# Tuning a minibinder against an HTH asnC-type protein

The target is an HTH asnC-type domain-containing protein from Bacillales.

Target sequence: MTEEEHQRVMYSGLDDLDRGIVGFLQENARIPFTQIAKELNVTEKTVRHRVQQMQDEGVLSLVGIVNPVKAGIRTETLIFIAVEDQMMEEVTEALHDMPEVRLMLLITGEYQLMLQVFTKDTDEFSEFLMKKLNKVKGITRTNVIMELKVLKSKLKFVR

Starting minibinder: SRAGRERLLAAAVRKLRRLLAANPDLTDEEKEEILDAFIRFGEYVLEEGVNFSVEFRITEDGGIVAIIDFLQNDPDAEYSEEEIREFIAELQ

Co-folded model of the target and the binder:
Amino acid sequence: MTEEEHQRVMYSGLDDLDRGIVGFLQENARIPFTQIAKELNVTEKTVRHRVQQMQDEGVLSLVGIVNPVKAGIRTETLIFIAVEDQMMEEVTEALHDMPEVRLMLLITGEYQLMLQVFTKDTDEFSEFLMKKLNKVKGITRTNVIMELKVLKSKLKFVR
Amino acid sequence: SRAGRERLLAAAVRKLRRLLAANPDLTDEEKEEILDAFIRFGEYVLEEGVNFSVEFRITEDGGIVAIIDFLQNDPDAEYSEEEIREFIAELQ
Repeated sequence: MTEEEHQRVMYSGLDDLDRGIVGFLQENARIPFTQIAKELNVTEKTVRHRVQQMQDEGVLSLVGIVNPVKAGIRTETLIFIAVEDQMMEEVTEALHDMPEVRLMLLITGEYQLMLQVFTKDTDEFSEFLMKKLNKVKGITRTNVIMELKVLKSKLKFVR
Repeated sequence: SRAGRERLLAAAVRKLRRLLAANPDLTDEEKEEILDAFIRFGEYVLEEGVNFSVEFRITEDGGIVAIIDFLQNDPDAEYSEEEIREFIAELQ
């Protein structure tokens, strides 16, 4: 199975052009749009419009993935969000500006968004949840999946 | 009600304490650190006045996962006393 055939199977809900664009961005999120356009035989303007449209609709999020342990980030939380009808653009725009949100996926079913959230510890997560996420207009229900992990207490054992 | 949410949080803390006590890979200090962090999280939740439910899962690696459901911006989003008792019973 070629890489192109594999992507068609995995992303069958996108048209051929959007699947091609996603394929390049999956391998290198910093690939120039001019290069994608050249490979797909379309204009850069077309690629830019499709990428922006996918981002606006929450289909695509371009994010840097950091090793949490090496960056000192010790809490990774998954959050499923139900969004009030006609509020998706407003909610996604607000969430896009939050640095704690590392991944945002549009999903179907009882919830419309899935977030991956990184914070230093549970206390920072609690502040994020209560003071930032909970204040977003248009969120009607939030389901939080949090692994309860040991903080690095070895630094406190050095004495 | 606030009293119901307090009872639910107390039940969740008791459940977490039992799950931590059963974990052979954590020291007593580590268990208290995890518990204290969860209690502080629960205090934030109580101060905000939001309705919630909690359940716990154990991963295949022995980790403890809290699954917390919040009802926000729903004018009918209040758990009845019967629902709170059911949530508490599930935490036993």

All structures here are predicted, and every binding outcome is computed from them rather than measured.

## Mutant 1

The first mutant is p.Glu29Asp + p.Phe41His, both in the binder's second helix. Glu29 has no stable target contact, while Phe41 nestles against target Phe125, Ser126, Leu129 and Met146.

Compared with the starting design, the pair is predicted to reduce affinity sharply, and no reliable bound arrangement emerges. Polar histidine may suit this largely greasy patch poorly, though the two changes cannot be separated.

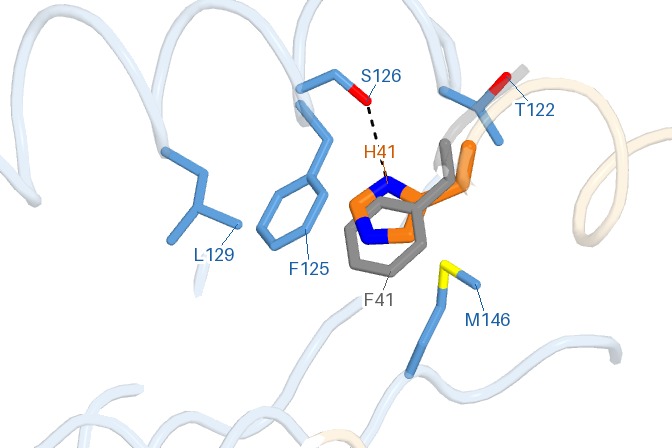
Binder p.Phe41His (old side chain gray, new orange) beside target Thr122, Phe125, Ser126, Leu129 and Met146 (blue). Here and below, any dashes link polar atoms that lie close in one sampled model; the text goes by what most predictions agree on, which may be fewer bonds.

## Mutant 2

In p.Glu33Tyr + p.Phe41Ala, the same phenylalanine changes along with binder Glu33, which grazes target Val150 and Leu151.

The modelled interaction is greatly weakened, and the binder cannot be placed with confidence. Alanine probably leaves the ring's space unfilled, although the new tyrosine could also contribute.

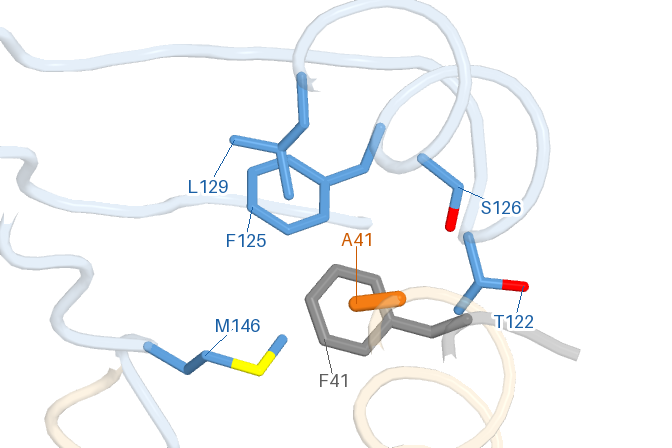
Binder p.Phe41Ala beside target Thr122, Phe125, Ser126, Leu129 and Met146.

## Mutant 3

The change p.Phe70Leu lies on the binder's second strand. Phe70 touches target Leu129, Met130, Thr142 and Val144, and shares a backbone hydrogen bond with Thr142.

Its predicted effect is to leave binding about as it is, and it is not kept. Leucine retains everything except the Val144 contact, suggesting that a sizeable aliphatic side chain can stand in for the ring.

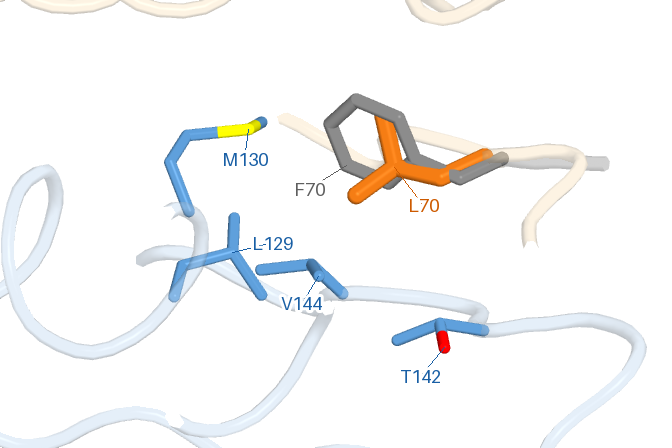
Binder p.Phe70Leu with target Leu129, Met130, Thr142 and Val144.

## Mutant 4

On the same strand, p.Ala66Gln replaces an alanine that rests against target Leu148 and pairs its backbone with target Met146.

This change is expected to weaken the complex severely. No convincing binding mode remains, perhaps because glutamine is too large for a spot where the backbones run so close.

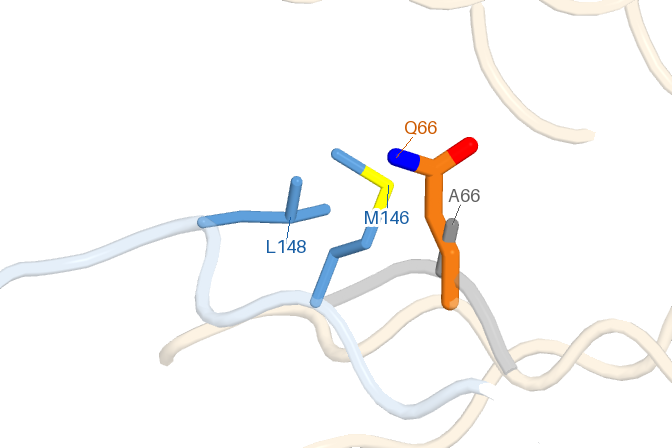
Binder p.Ala66Gln with target Met146 and Leu148.

## Mutant 5

Back on the second helix, p.Tyr44Met replaces a tyrosine lying against target Ser126 and Glu127.

Compared with the starting design, it is predicted to enhance affinity, making this the best design so far and the base for further changes. Met44 keeps both contacts and reaches target Met130, so its flexible, nonpolar chain may fit the target helix better. Elsewhere, binder Glu48 gains a salt bridge to target Lys131, while binder Phe41 loses contact with target Phe125 and Met146, and binder Ile68 stops packing against target Val144.

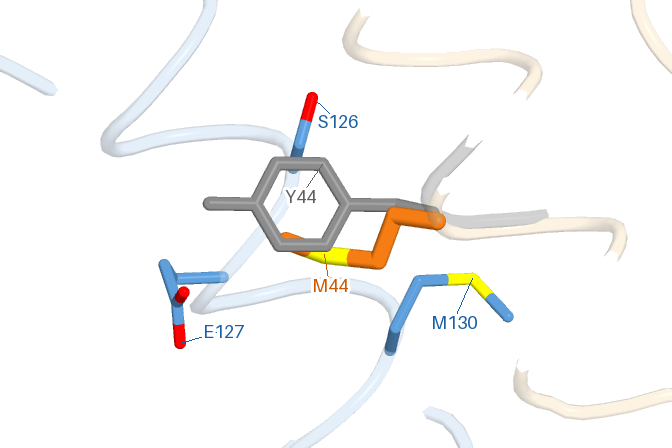
Binder p.Tyr44Met beside target Ser126, Glu127 and Met130.

## Mutant 6

The change p.Ile68Pro alters a binder strand residue whose backbone hydrogen-bonds to that of target Val144.

In this mutant the computed interaction is much weaker, with no dependable placement of the binder. Proline lacks an amide hydrogen and constrains the backbone, so it probably disrupts the pairing of binder and target strands.

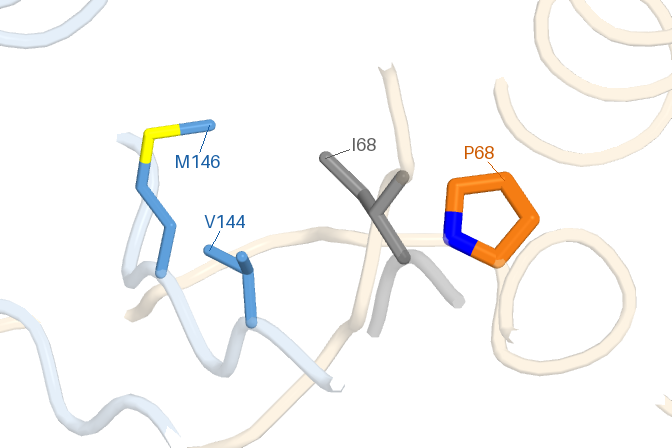
Binder p.Ile68Pro, overlaid on the earlier design's pose, with target Val144 and Met146.

## Mutant 7

At the end of that strand, p.Leu71Glu replaces a leucine that leans on target Arg141.

The predicted effect is weaker binding. Despite their opposite charges, Glu71 forms no salt bridge with the arginine and only brushes target Thr140. Nearby contacts shift too: binder Asp69 gains a hydrogen bond to target Asn143, while binder Asn73 loses one to target Ile139. Nonpolar contact along the arginine seems more useful here than added charge.

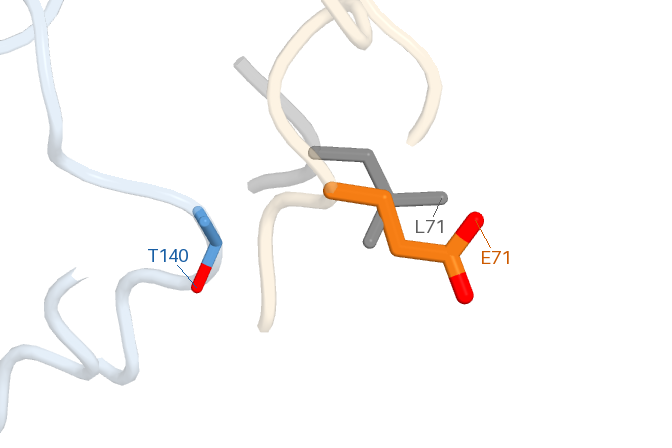
Binder p.Leu71Glu near target Thr140, with the old binder overlaid on the new pose.

## Mutant 8

Next is p.Glu30Asp + p.Phe41His. In the best design so far, helix residue Glu30 touches target Val150, and Phe41 touches target Ser126 and Leu129.

The pair is expected to weaken the complex. The shorter Asp30 makes no lasting contact, and His41 hydrogen-bonds to Ser126 but leaves Leu129. Binder Val50 also loses target Met130. The new polar bond apparently cannot repay the lost packing, though neither change is tested alone.

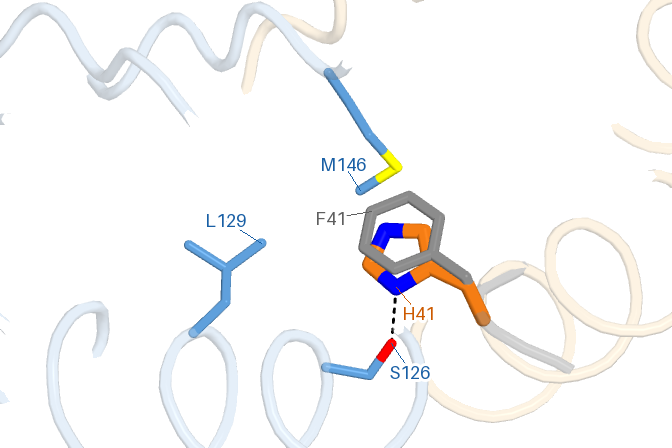
Binder p.Phe41His with target Ser126, Leu129 and Met146.

## Mutant 9

The change p.Ile68Lys returns to the binder residue that pairs with the backbone of target Val144.

Compared with the best design so far, it is predicted to reduce affinity drastically, leaving no trustworthy model of the complex. Lysine can still make backbone bonds, so the trouble may be its charge near target Val144 and Met146, both nonpolar.

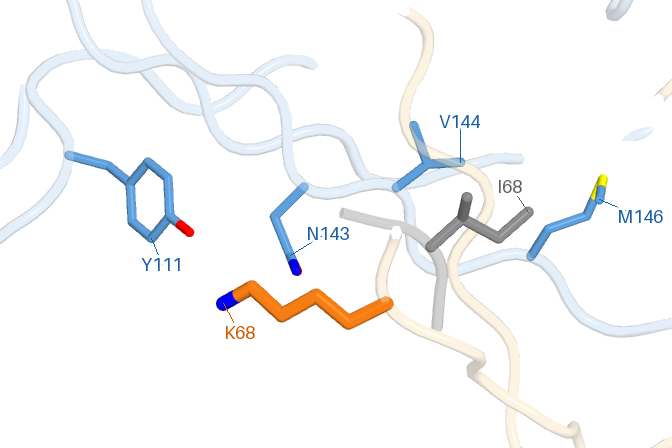
Binder p.Ile68Lys, overlaid on the earlier design's pose, with target Tyr111, Asn143, Val144 and Met146.

## Mutant 10

Two binder loop residues change in p.Asp61Glu + p.Gln72Met. Asp61 has no consistent target contact. Gln72 hydrogen-bonds to target Asn134 and Thr142 and pairs its backbone with target Thr140.

The modelled interaction is strengthened, and both changes join Met44 in the best design so far. Met72 gives up the side-chain hydrogen bonds, keeps the backbone bond and lies against target Asn134, Ile139 and Thr140, while binder Phe70 stops packing against target Thr142. Since Glu61 still has no stable partner, methionine's packing is the likelier explanation, but it is not isolated.

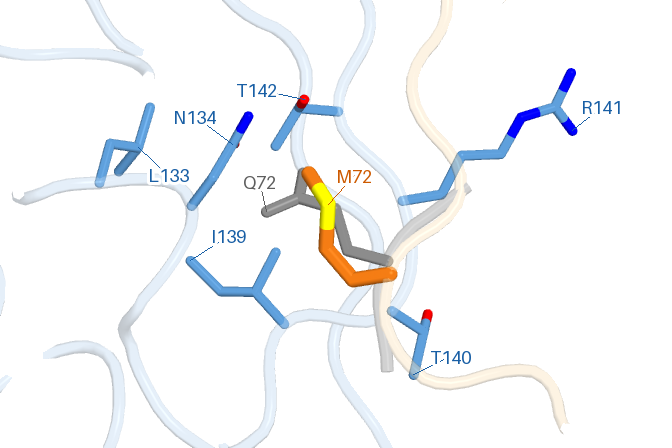
Binder p.Gln72Met among target Leu133, Asn134, Ile139, Thr140, Arg141 and Thr142.

## Mutant 11

The mutant p.Arg40Lys + p.Asp69Asn involves two salt bridges: binder helix residue Arg40 with target Asp123, and binder strand residue Asp69 with target Arg141. Asp69 also hydrogen-bonds to target Tyr111 and Asn143.

Together the changes greatly weaken predicted binding, and the binder's position becomes uncertain. Asparagine lacks aspartate's charge and lysine has less reach than arginine, so either bridge may suffer.

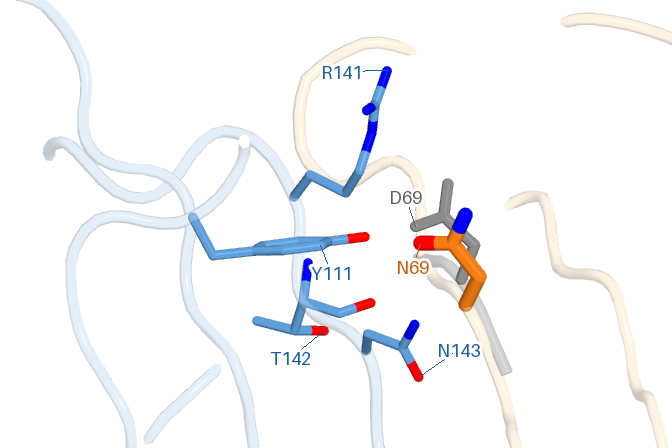
Binder p.Asp69Asn with target Tyr111, Arg141, Thr142 and Asn143.

## Mutant 12

Both parts of p.Gly63Asn + p.Phe70Leu sit on the second strand. Gly63 skims target Glu147, and the Phe70 ring contacts target Leu129, Met130 and Val144.

The complex is expected to be about as stable as before, and the pair is not adopted. Asn63 hydrogen-bonds to Glu147, while Leu70 keeps its backbone bond but touches only Leu129 of those three. Binder Met72 now reaches Leu129 too, so gains and losses may cancel.

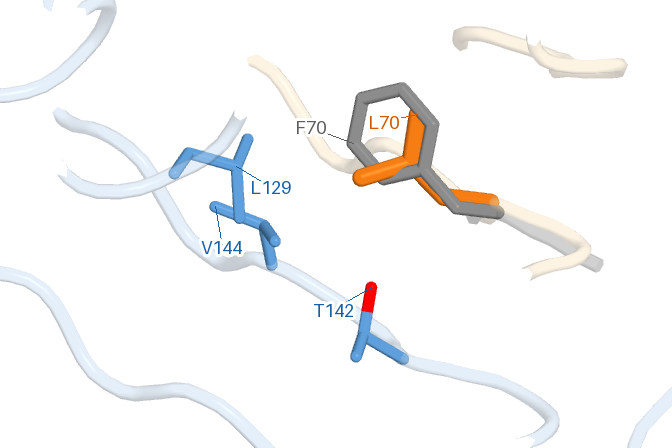
Binder p.Phe70Leu near target Leu129, Thr142 and Val144, with the old binder overlaid on the new pose.

## Mutant 13

The mutant p.Ile68His + p.Phe70Gly alters the residues paired with the backbones of target Val144 and Thr142, respectively.

Against the best design so far, it is predicted to lower affinity steeply, and no credible docking results. Glycine removes the ring and loosens the strand, while histidine brings polarity to a nonpolar site. Either could be responsible.

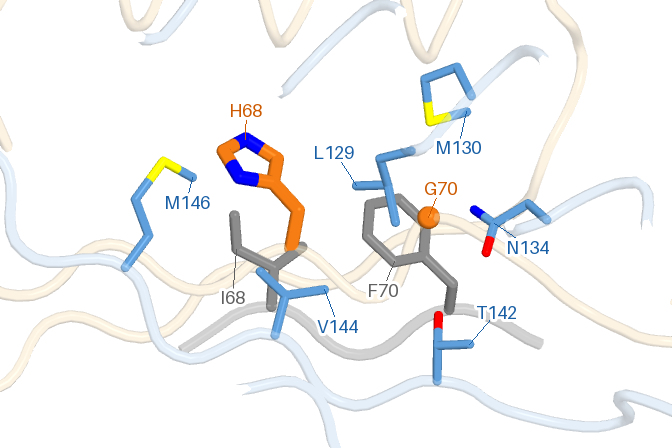
Binder p.Ile68His + p.Phe70Gly, overlaid on the earlier design's pose, with target Leu129, Met130, Thr142, Val144 and Met146.

## Mutant 14

With p.Phe70Val, a branched side chain replaces the ring that meets target Leu129, Met130 and Val144.

The computed interaction is far weaker. Val70 keeps the backbone bond to target Thr142 but loses all three packing contacts. Given that leucine is tolerated, valine is probably too short.

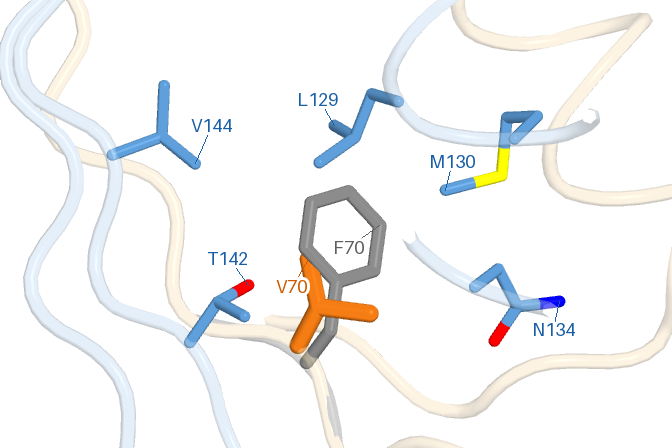
Binder p.Phe70Val with target Leu129, Met130, Asn134, Thr142 and Val144.

## Mutant 15

In the second helix, p.Ala37Gly removes a methyl group that sits against target Thr122.

The change weakens predicted binding. Gly37 hardly reaches the threonine, and binder Asp69 no longer packs against target Arg141. Both the missing methyl and glycine's tendency to destabilize helices could matter.

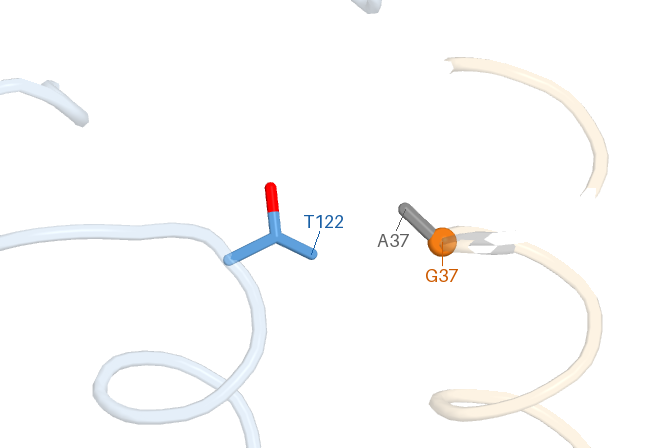
Binder p.Ala37Gly beside target Thr122.

## Mutant 16

In p.Ala66Lys + p.Asp69Leu, the old alanine adjoins target Met146 and Leu148, and the old aspartate bonds to target Tyr111, Arg141 and Asn143.

The pair is expected to weaken the complex greatly, and no reliable structure shows the new contacts. Lysine may crowd the alanine's site, while leucine cannot make the aspartate's polar bonds.

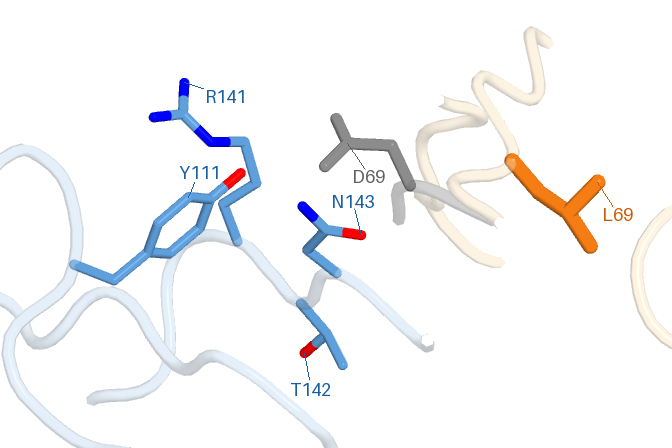
Binder p.Asp69Leu with target Tyr111, Arg141, Thr142 and Asn143.

## Mutant 17

The mutant p.Glu33Ile + p.Ala66Leu changes a helix residue in light contact with target Val150 and Leu151, plus the strand alanine against target Leu148.

Compared with the best design so far, it is predicted to reduce affinity heavily, with no clear bound position. Ile33 may play a part, but every mutant that enlarges binder position 66 fares badly, whether the residue is polar, charged or greasy, which points to limited space.

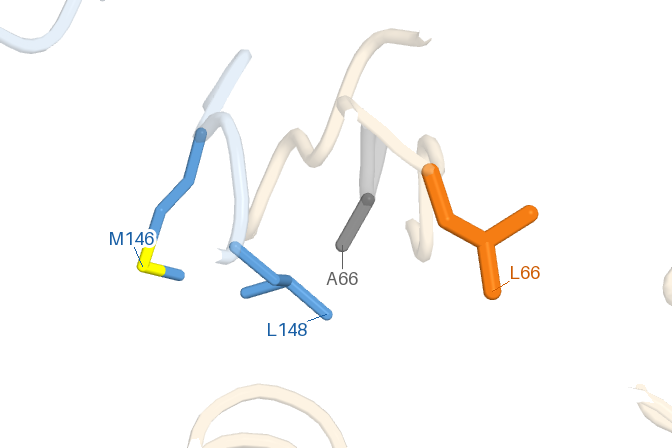
Binder p.Ala66Leu, overlaid on the earlier design's pose, with target Met146 and Leu148.

## What the predictions favor

The best design overall is mutant 10, which carries p.Tyr44Met + p.Asp61Glu + p.Gln72Met. Its interface is confidently modelled, and it is predicted to bind better than the start.

Final sequence: SRAGRERLLAAAVRKLRRLLAANPDLTDEEKEEILDAFIRFGEMVLEEGVNFSVEFRITEEGGIVAIIDFLMNDPDAEYSEEEIREFIAELQ

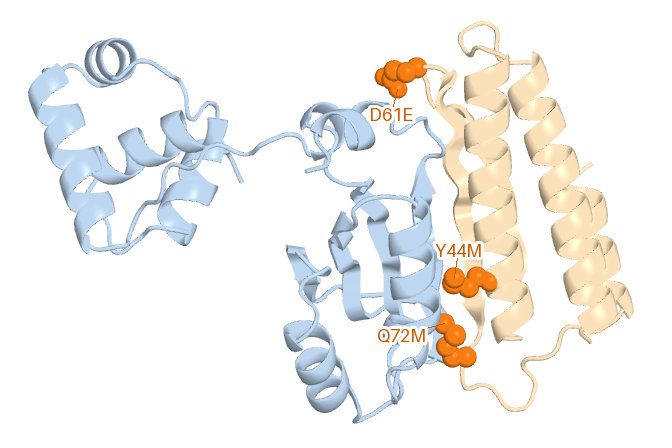
The final complex, with the target pale blue, the binder pale orange and side chains that differ from the start as orange spheres.

The predictions favor a binder strand that pairs with the target's Thr140 to Leu148 stretch, through backbone bonds from binder positions 64, 66, 68, 70 and 72. Along it, they prefer a small alanine at 66, nonpolar isoleucine at 68, phenylalanine or leucine at 70, and leucine over glutamate at 71. Aspartate at 69 and methionine at 72 also look useful, though that evidence comes from paired changes.

The binder's second helix supplies much of the remaining interface. Here the models favor alanine at 37, methionine over tyrosine at 44 and, judging from paired changes, phenylalanine at 41. Binder Arg40 and Glu48 add salt bridges, while binder Leu16, Ile34, Phe38 and Phe56, all untested, surround target Leu148.

On the binder, the predictions argue against bulk at 66, proline or lysine at 68, short side chains at 70, glycine at 37 and, more tentatively, small or polar residues at 41 and loss of the charge at 69.